Mutating a minibinder against the sliding clamp

Sliding clamp target: MQLNVKTINVLKNFSTINPSIVLKPGNVVTTISPNKTIMAKATIPDEFGGLYGIYALNRFISALSLFENPSIDFGKESARISSENRSVVYHYSDPSVIMVPPDREIKLPTVDVEFKLTERNLQMVMKALGVLSLPEIAVVGDGETVSLQAIDSKAGSADTYSIEVGHTDKAFRAIFRAENMKMMGGDYTVKLSSKGISQFIGQEAEYWIAIEATSTW

Starting minibinder: MIEFSKAFQLFIDYYYIIDKNEELKDLSDDALNEILFRILAYAKKNIGDKEEILKKAEERLKEKAQ

Computed backbone of the complex, before any changes:
């Protein structure tokens, strides 16, 4: 089989969440960070025929990059990646040594806040995190607007960045660690639960991300 | 006070309990959320350790499935 570029991009993104992945029969890929702070799911345009433990996902992706448009033969114990007269063999790991998300569809226990987040606004706040070396993003409602802020909640007078992204009648402050903001580029519907769990729903993938306990509701 | 990510970790581990028990798969989201709210409240008040909280949650889930 030849993987669609969308599938490769999903696998690249998920490799930043967990260095390993289990590919399952079907067209859905999932991952969860080893410290259980972010979980992700994507429906892809390719369909896998079996259960494959990929312990070193970056190594597998790098092997694909040796070729311009490789064919992959998923065998019993290994995948053969080939183009013309060249090939690479990648041996699977036992799926049981790889942490995977729960099978049951995850539902947020509550949805206390919901708003739309554009790709542009997400890119702008993520750039500000990097430029200002800030450790956190806050989603803040002041009873009228929702804003996205790059902050350092432990530094009383640190530089900050803020952008208004929507409207709310609620007052709240939901804090995220920047290191968990690993979603792909795109537009998202964002749902926040006061129980400490969020969901970012995009066209390419959806993510569940831990909300900091220092948040206020 | 609950530490960063403890609520999310507990949420995930709660779903692992549901996955490993075939008798629980047909429980409604409302039934699951009722017990989930209890275990999140216990964790917030630092009542018991995580393993003990989840063991009690599994027992209550099995009672609801009967």
């Amino acid at each position: 089989m030849q993987l669609n570029v969308k599938t490769i991009n999903v696998l690249k993104n998920f490799s930043t969440i967990n260095p390993s992945i289990v590919l399952k029969p079907g067209n859905v890929v999932t991952t969860i960070s080893p410290n259980k702070t972010i979980m992700a799911k994507a429906t892809i345009p390719d369909e896998f025929g079996g259960l494959y433990g990929i312990y070193a996902l970056n190594r597998f992706i790098s092997a694909l990059s040796l070729f311009e448009n490789p064919s992959i033969d998923f065998g019993k114990e290994s995948a053969r990646i080939s183009s013309e007269n060249r090939s690479v063999v990648y041996h699977y790991s036992d799926p049981s040594v790889i942490m995977v998300p729960p099978d049951r569809e995850i539902k947020l226990p509550t949805v206390d806040v919901e708003f739309k987040l554009t790709e542009r606004n997400l890119q702008m706040v993520m750039k500000a995190l990097g430029v200002l070396s800030l450790p956190e993003i806050a989603v803040v409602g002041d009873g009228e607007t929702v804003s996205l802020q790059a902050i350092d909640s432990k530094a009383g007078s640190a530089d900050t960045y803020s952008i208004e992204v929507g409207h709310t009648d609620k007052a709240f402050r939901a804090i995220f660690r920047a290191e968990n903001m690993k979603m792909m580029g795109g537009d998202y519907t964002v749902k926040l639960s006061s129980k400490g769990i969020s969901q970012f729903i995009g066209q390419e993938a959806e993510y569940w991300i831990a909300i900091e306990a220092t948040s206020t509701w | 006070m609950i530490e960063f990510s403890k609520a999310f970790q507990l949420f995930i581990d709660y779903y692992y309990i549901i996955d490993k028990n075939e008798e629980l798969k047909d429980l409604s989201d409302d039934a699951l959320n009722e017990i989930l709210f209890r275990i999140l409240a216990y964790a917030k008040k630092n009542i018991g350790d995580k393993e003990e909280i989840l063991k009690k949650a599994e027992e209550r889930l099995k009672e609801k499935a009967q």

All structures and binding changes described here are computational predictions, not measurements.

1. The binder mutations F8→D + I12→A + D29→R + L40→W give a large predicted loss, with no reliable bound arrangement. In the starting design, F8 sits among target I38, I197, W208 and A210, while I12 meets target I32 and P102. Burying a charge and trimming its neighbor probably undermine this hydrophobic patch. Arginine at 29 also forfeits salt bridges to target R104 and K107.

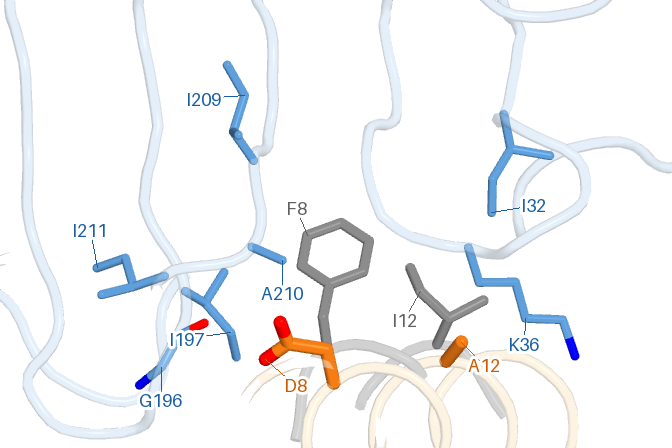
F8→D + I12→A, overlaid on the earlier design's pose near target I32, K36 and I197, with old side chains gray, new ones orange and target residues blue. The close-ups each come from a single predicted structure, whose polar contacts are dashed; the description keeps to bonds found in a majority of the models.

2. S5→Y + Q9→L + Y15→W + F37→S is predicted to bind much worse. Binder W15 keeps the tyrosine's partners, but L9 cannot replace glutamine's hydrogen bond to the target N35 backbone. In helix 2, serine hardly reaches the target P109 and K195 that F37 covered.

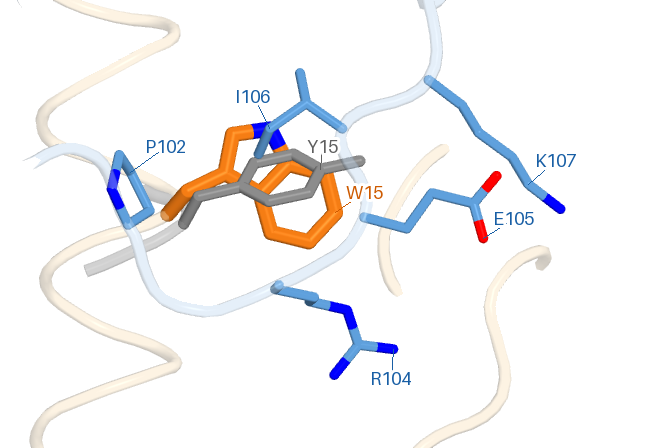
Y15→W beside target P102, R104 and I106.

3. With Y16→F + I18→K + K25→F, predicted affinity is far lower and the binder's placement is uncertain. Phenylalanine lacks the hydroxyl with which Y16 can bond to the target V100 backbone. Lysine at 18 adds positive charge near target R104, another possible cost.

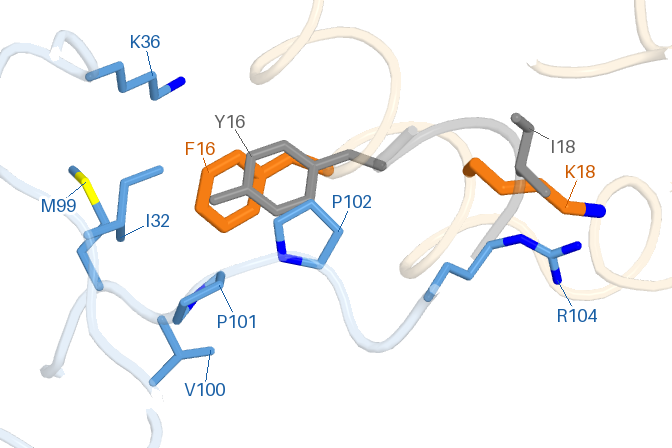
Y16→F + I18→K with target V100, P102 and R104.

4. F8→V + D13→Y + Y15→H + N33→I is predicted to be strongly deleterious, leaving no dependable pose. Valine probably underfills the F8 site, and tyrosine cannot reproduce D13's salt bridge to target K36. Histidine offers less nonpolar surface than Y15 to target P102 and I106.

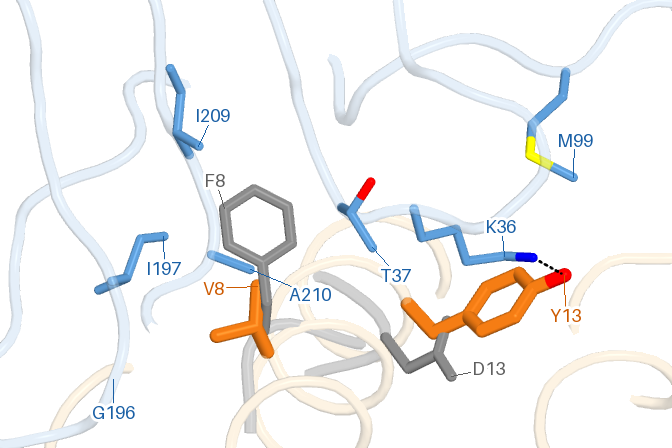
F8→V + D13→Y near target K36, I197 and A210.

5. F4→I + Q9→L + K25→D + F37→T brings a predicted loss. The smaller residues at binder positions 4 and 37 only graze target R177 and K195, respectively, and the bond to target N35 disappears again. Binder D25 still bonds to target R104, since that link uses the binder's main chain.

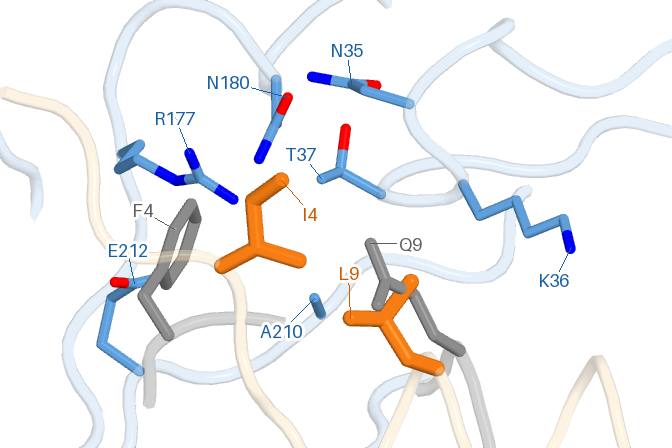
F4→I + Q9→L beside target N35, K36 and R177.

6. Predicted affinity is lower for F4→Y + F8→W + F11→Y + L24→M. Yet binder Y4 gains hydrogen bonds to target R177 and E179, and W8 and Y11 bond to the target backbone. Meanwhile, W8 loses target I38 and I209, and binder I12 loses target I32. The added polar contacts may not repay a poorer hydrophobic fit.

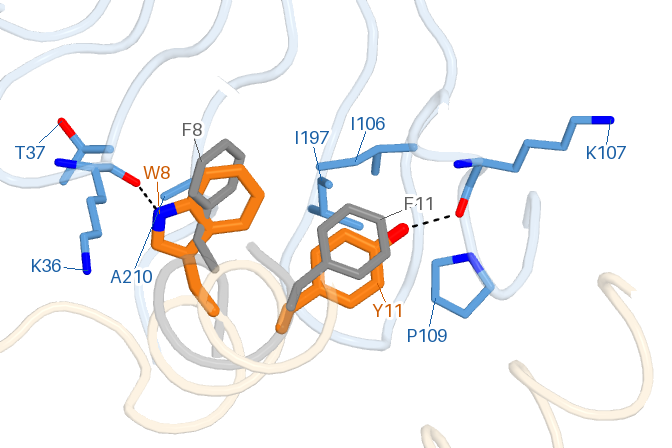
F8→W + F11→Y near target K36, I106, K107 and I197.

7. E3→P + S5→N + A7→N + F11→M yields a predicted gain. Binder N7 hydrogen-bonds to the backbone of target K195, which alanine only brushed. Flexible M11 gives up target P109 but retains I106 and I197, and binder N33 gains a bond to the target L108 backbone. Binder P3 and N5 make no lasting contact. No single mutation can be credited, and all four carry forward as the best design so far.

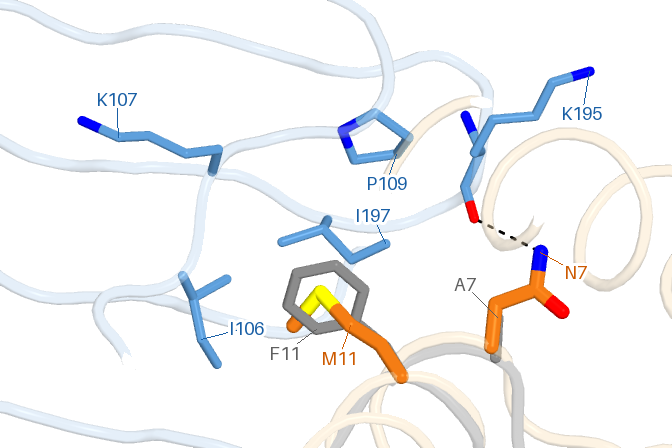
F11→M + A7→N beside target I106, K195 and I197.

8. L24→M + L32→V + A41→T is predicted to be beneficial. Threonine's hydroxyl gives helix 2 a hydrogen bond to target K195, a plausible source of the gain. Binder V32 still rests against target R104, while M24 remains peripheral. These mutations join the previous four in the best design so far.

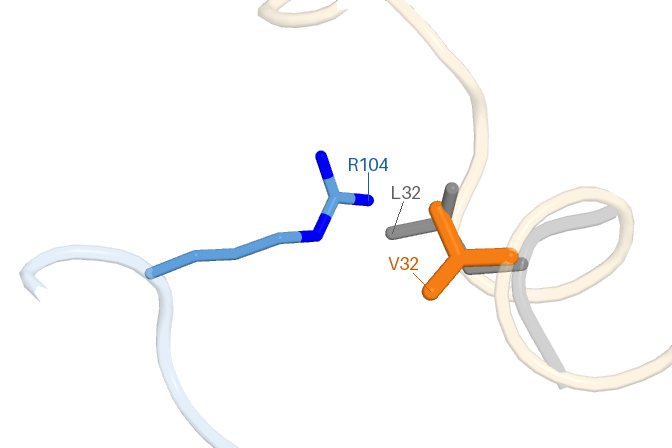
L32→V next to target R104.

9. Q9→D + D19→N + L40→W is predicted to bind worse. Binder D9 gains a salt bridge to target K36, N19 removes a like-charge pairing with target D103, and W40 reaches target I197. However, hydrogen bonds to target N35, R104 and K107 are lost, and these may matter more than the improved charge pairing.

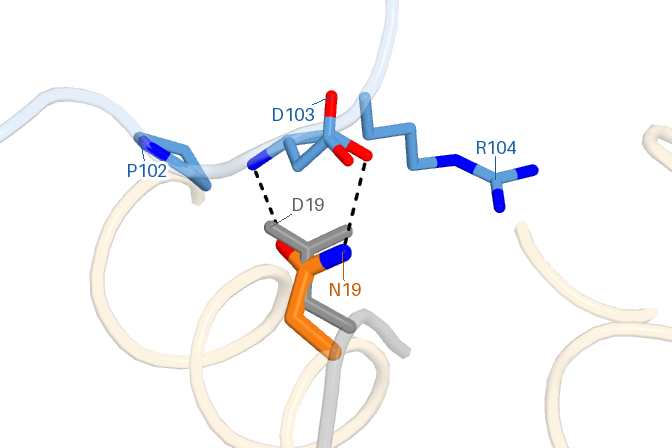
D19→N beside target P102, D103 and R104.

10. A large predicted loss follows F8→P + Q9→R + I18→Q + K44→Y, and the binding position is unresolved. Proline removes the F8 ring and probably distorts helix 1. Arginine at 9 would also bring positive charge toward target K36.

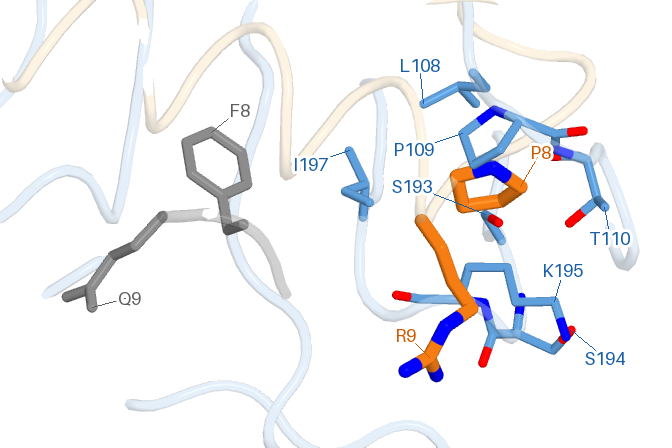
F8→P + Q9→R, overlaid on the earlier design's pose, with target P109, K195 and I197.

11. For I12→A + Y15→S + L40→Y + T41→R, predicted affinity is much lower, and no credible complex emerges. Shrinking both I12 and Y15 likely uncovers target P102, which they share. Arginine replaces T41's hydroxyl with a positive charge near target K195.

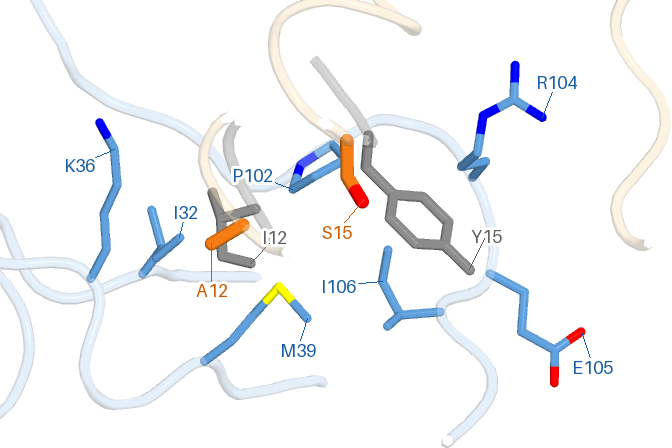
Y15→S + I12→A near target I32, P102 and I106.

12. F8→M + S28→E + F37→Y + L40→Y is predicted to be highly deleterious. Binder M8 keeps most of phenylalanine's partners, though perhaps fitting them less snugly. Binder Y37 and Y40 lose target T110 and P109, respectively, and helix 2's hydrogen bonds to target L108 and K195 vanish. That helix appears less well seated.

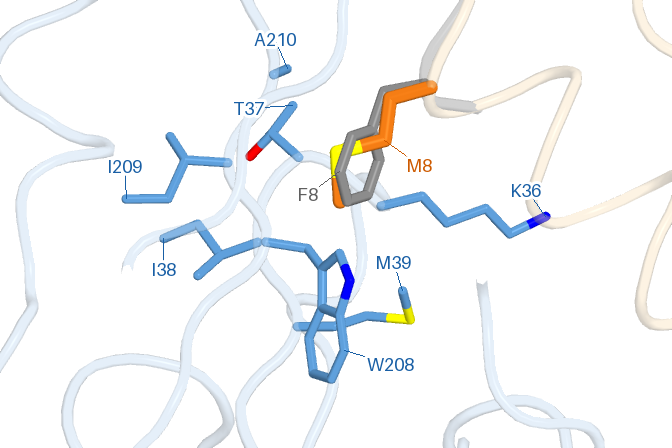
F8→M among target I38, W208 and A210.

13. S28→Y + D29→W + T41→W + K44→G produces a predicted loss. Binder W29 lies along target R104, E105 and K107 but cannot form aspartate's salt bridge. Binder W41 and G44 drop their hydrogen bonds to target K195 and S194. Bulk seems a poor substitute for these polar links.

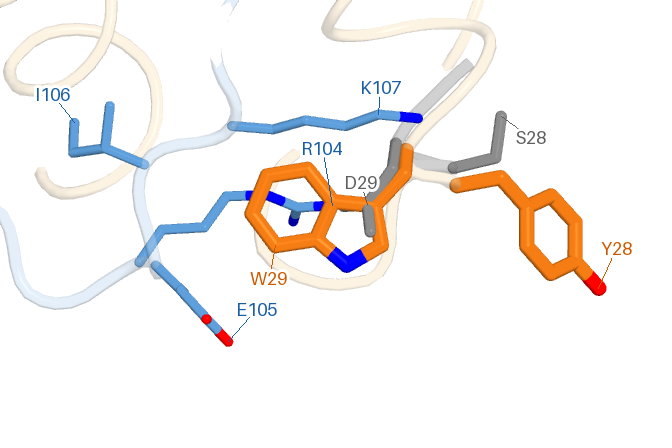
D29→W + S28→Y beside target R104, E105 and K107.

14. F8→I + Y16→K + D29→H + N33→D is predicted to bind far worse, with no trustworthy pose. Isoleucine is hydrophobic but lacks the reach and flat face of F8. The variant also removes the Y16 ring from target P102 and the D29 charge from target R104, so the cause may be shared.

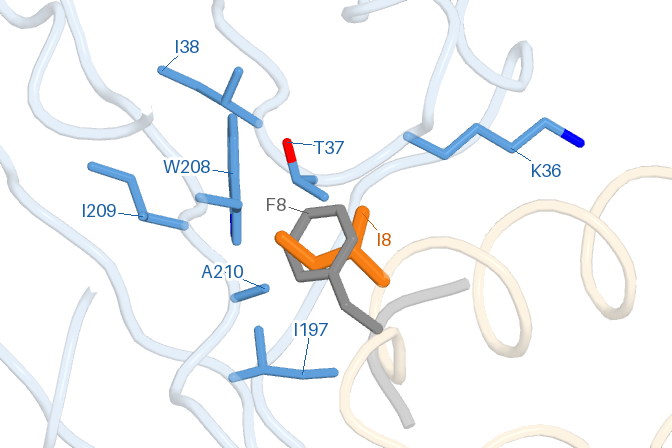
F8→I among target I38, I197 and W208.

15. I12→D + F37→S + K44→Y causes a large predicted loss. Binder D12 forms a salt bridge with target K36 but abandons I32 and P102, suggesting that this site prefers a nonpolar group. Binder Y16 loses target V100 and P102, and S37 again makes little contact. A new bond from binder Y44 to target W217 does not compensate.

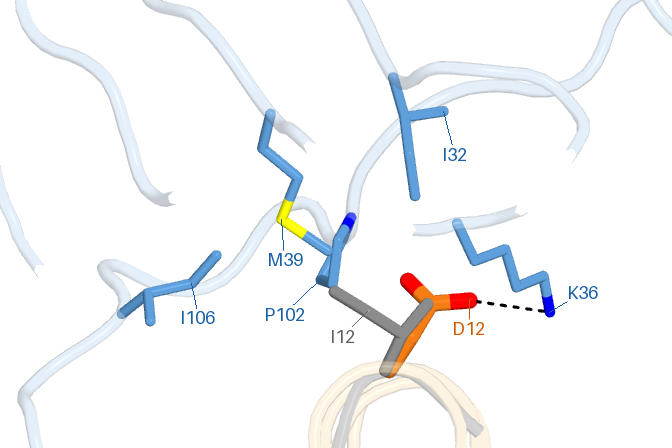
I12→D near target I32, K36, M39 and P102.

16. I12→V + Y15→F + F37→Y is predicted to be roughly neutral. Binder V12 retains isoleucine's partners and adds target M39, while Y37 stays against target T110 and K195. Binder F15 keeps its ring contacts but loses the bond to the target K107 backbone, suggesting that the hydroxyl is dispensable here. The best design so far is unchanged.

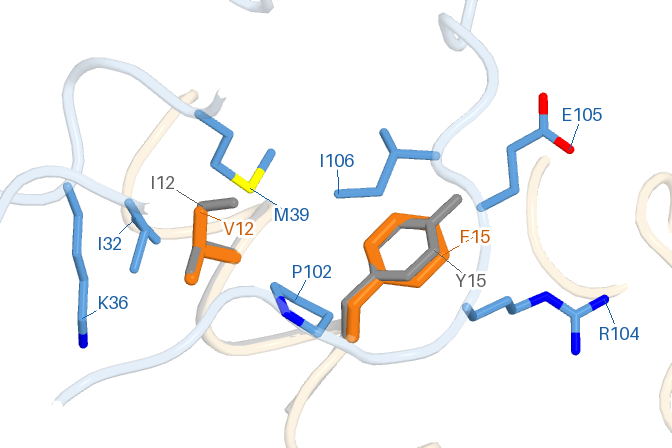
I12→V + Y15→F beside target I32, M39, P102 and I106.

17. With N7→H + L36→Y + F37→W, predicted affinity is lower. Binder H7 loses the backbone bond to target K195. The larger rings at 36 and 37 find no new partners, and binder V32, N33 and L40 each lose a contact, perhaps because the added bulk shifts helix 2.

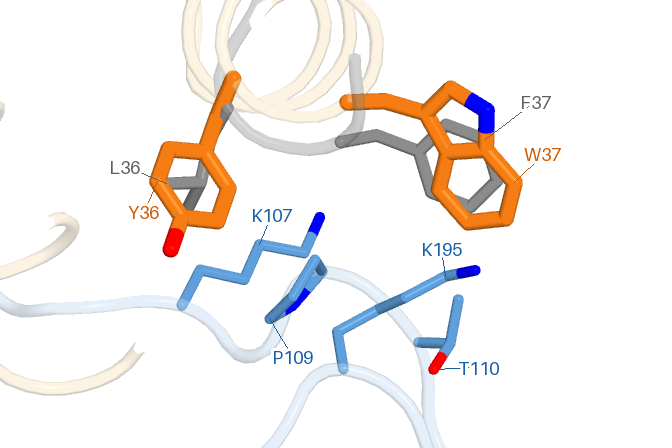
F37→W + L36→Y beside target P109, T110 and K195.

The best design overall is variant 8, which carries E3→P + S5→N + A7→N + F11→M + L24→M + L32→V + A41→T. It has a confidently modelled interface and is predicted to bind better than the start.

Final minibinder: MIPFNKNFQLMIDYYYIIDKNEEMKDLSDDAVNEILFRILTYAKKNIGDKEEILKKAEERLKEKAQ

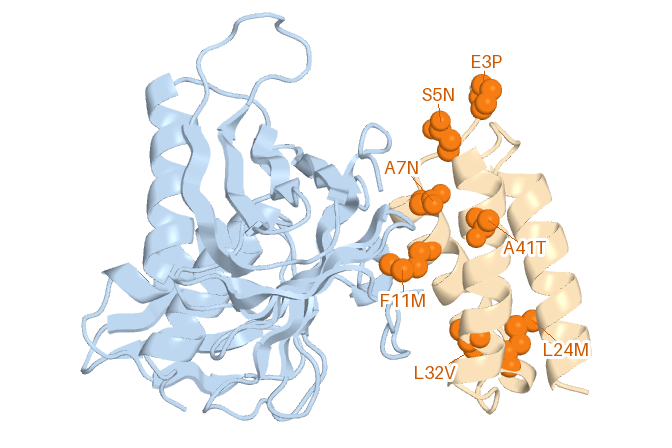
The whole final complex, with the target pale blue, the binder pale orange and side chains that differ from the start as orange spheres.

Because mutations always came in groups, the preferences at each position are inferences. The predictions favor a hydrophobic face on binder helix 1: phenylalanine at 8 among target I38, I197 and W208, methionine at 11 against target I106, and isoleucine or valine at 12 against target I32. Target P102 is best served by tyrosine or phenylalanine at 15 and tyrosine at 16. On helix 2, the predictions favor leucine at 36 and 40 over target P109, and phenylalanine or tyrosine at 37 against target T110 and K195.

Around these contacts, the favored polar groups include binder N7, Q9, D19, N33 and K44, which bond to the target backbone, and T41, which bonds to target K195. Acidic binder D13 and D29 pair with target K36 and R104. The changes to avoid, on these predictions, are replacing F8, putting alanine or a charge at 12, shrinking 37 to serine or threonine, enlarging 40, and trading backbone hydrogen bonds for extra bulk or charge.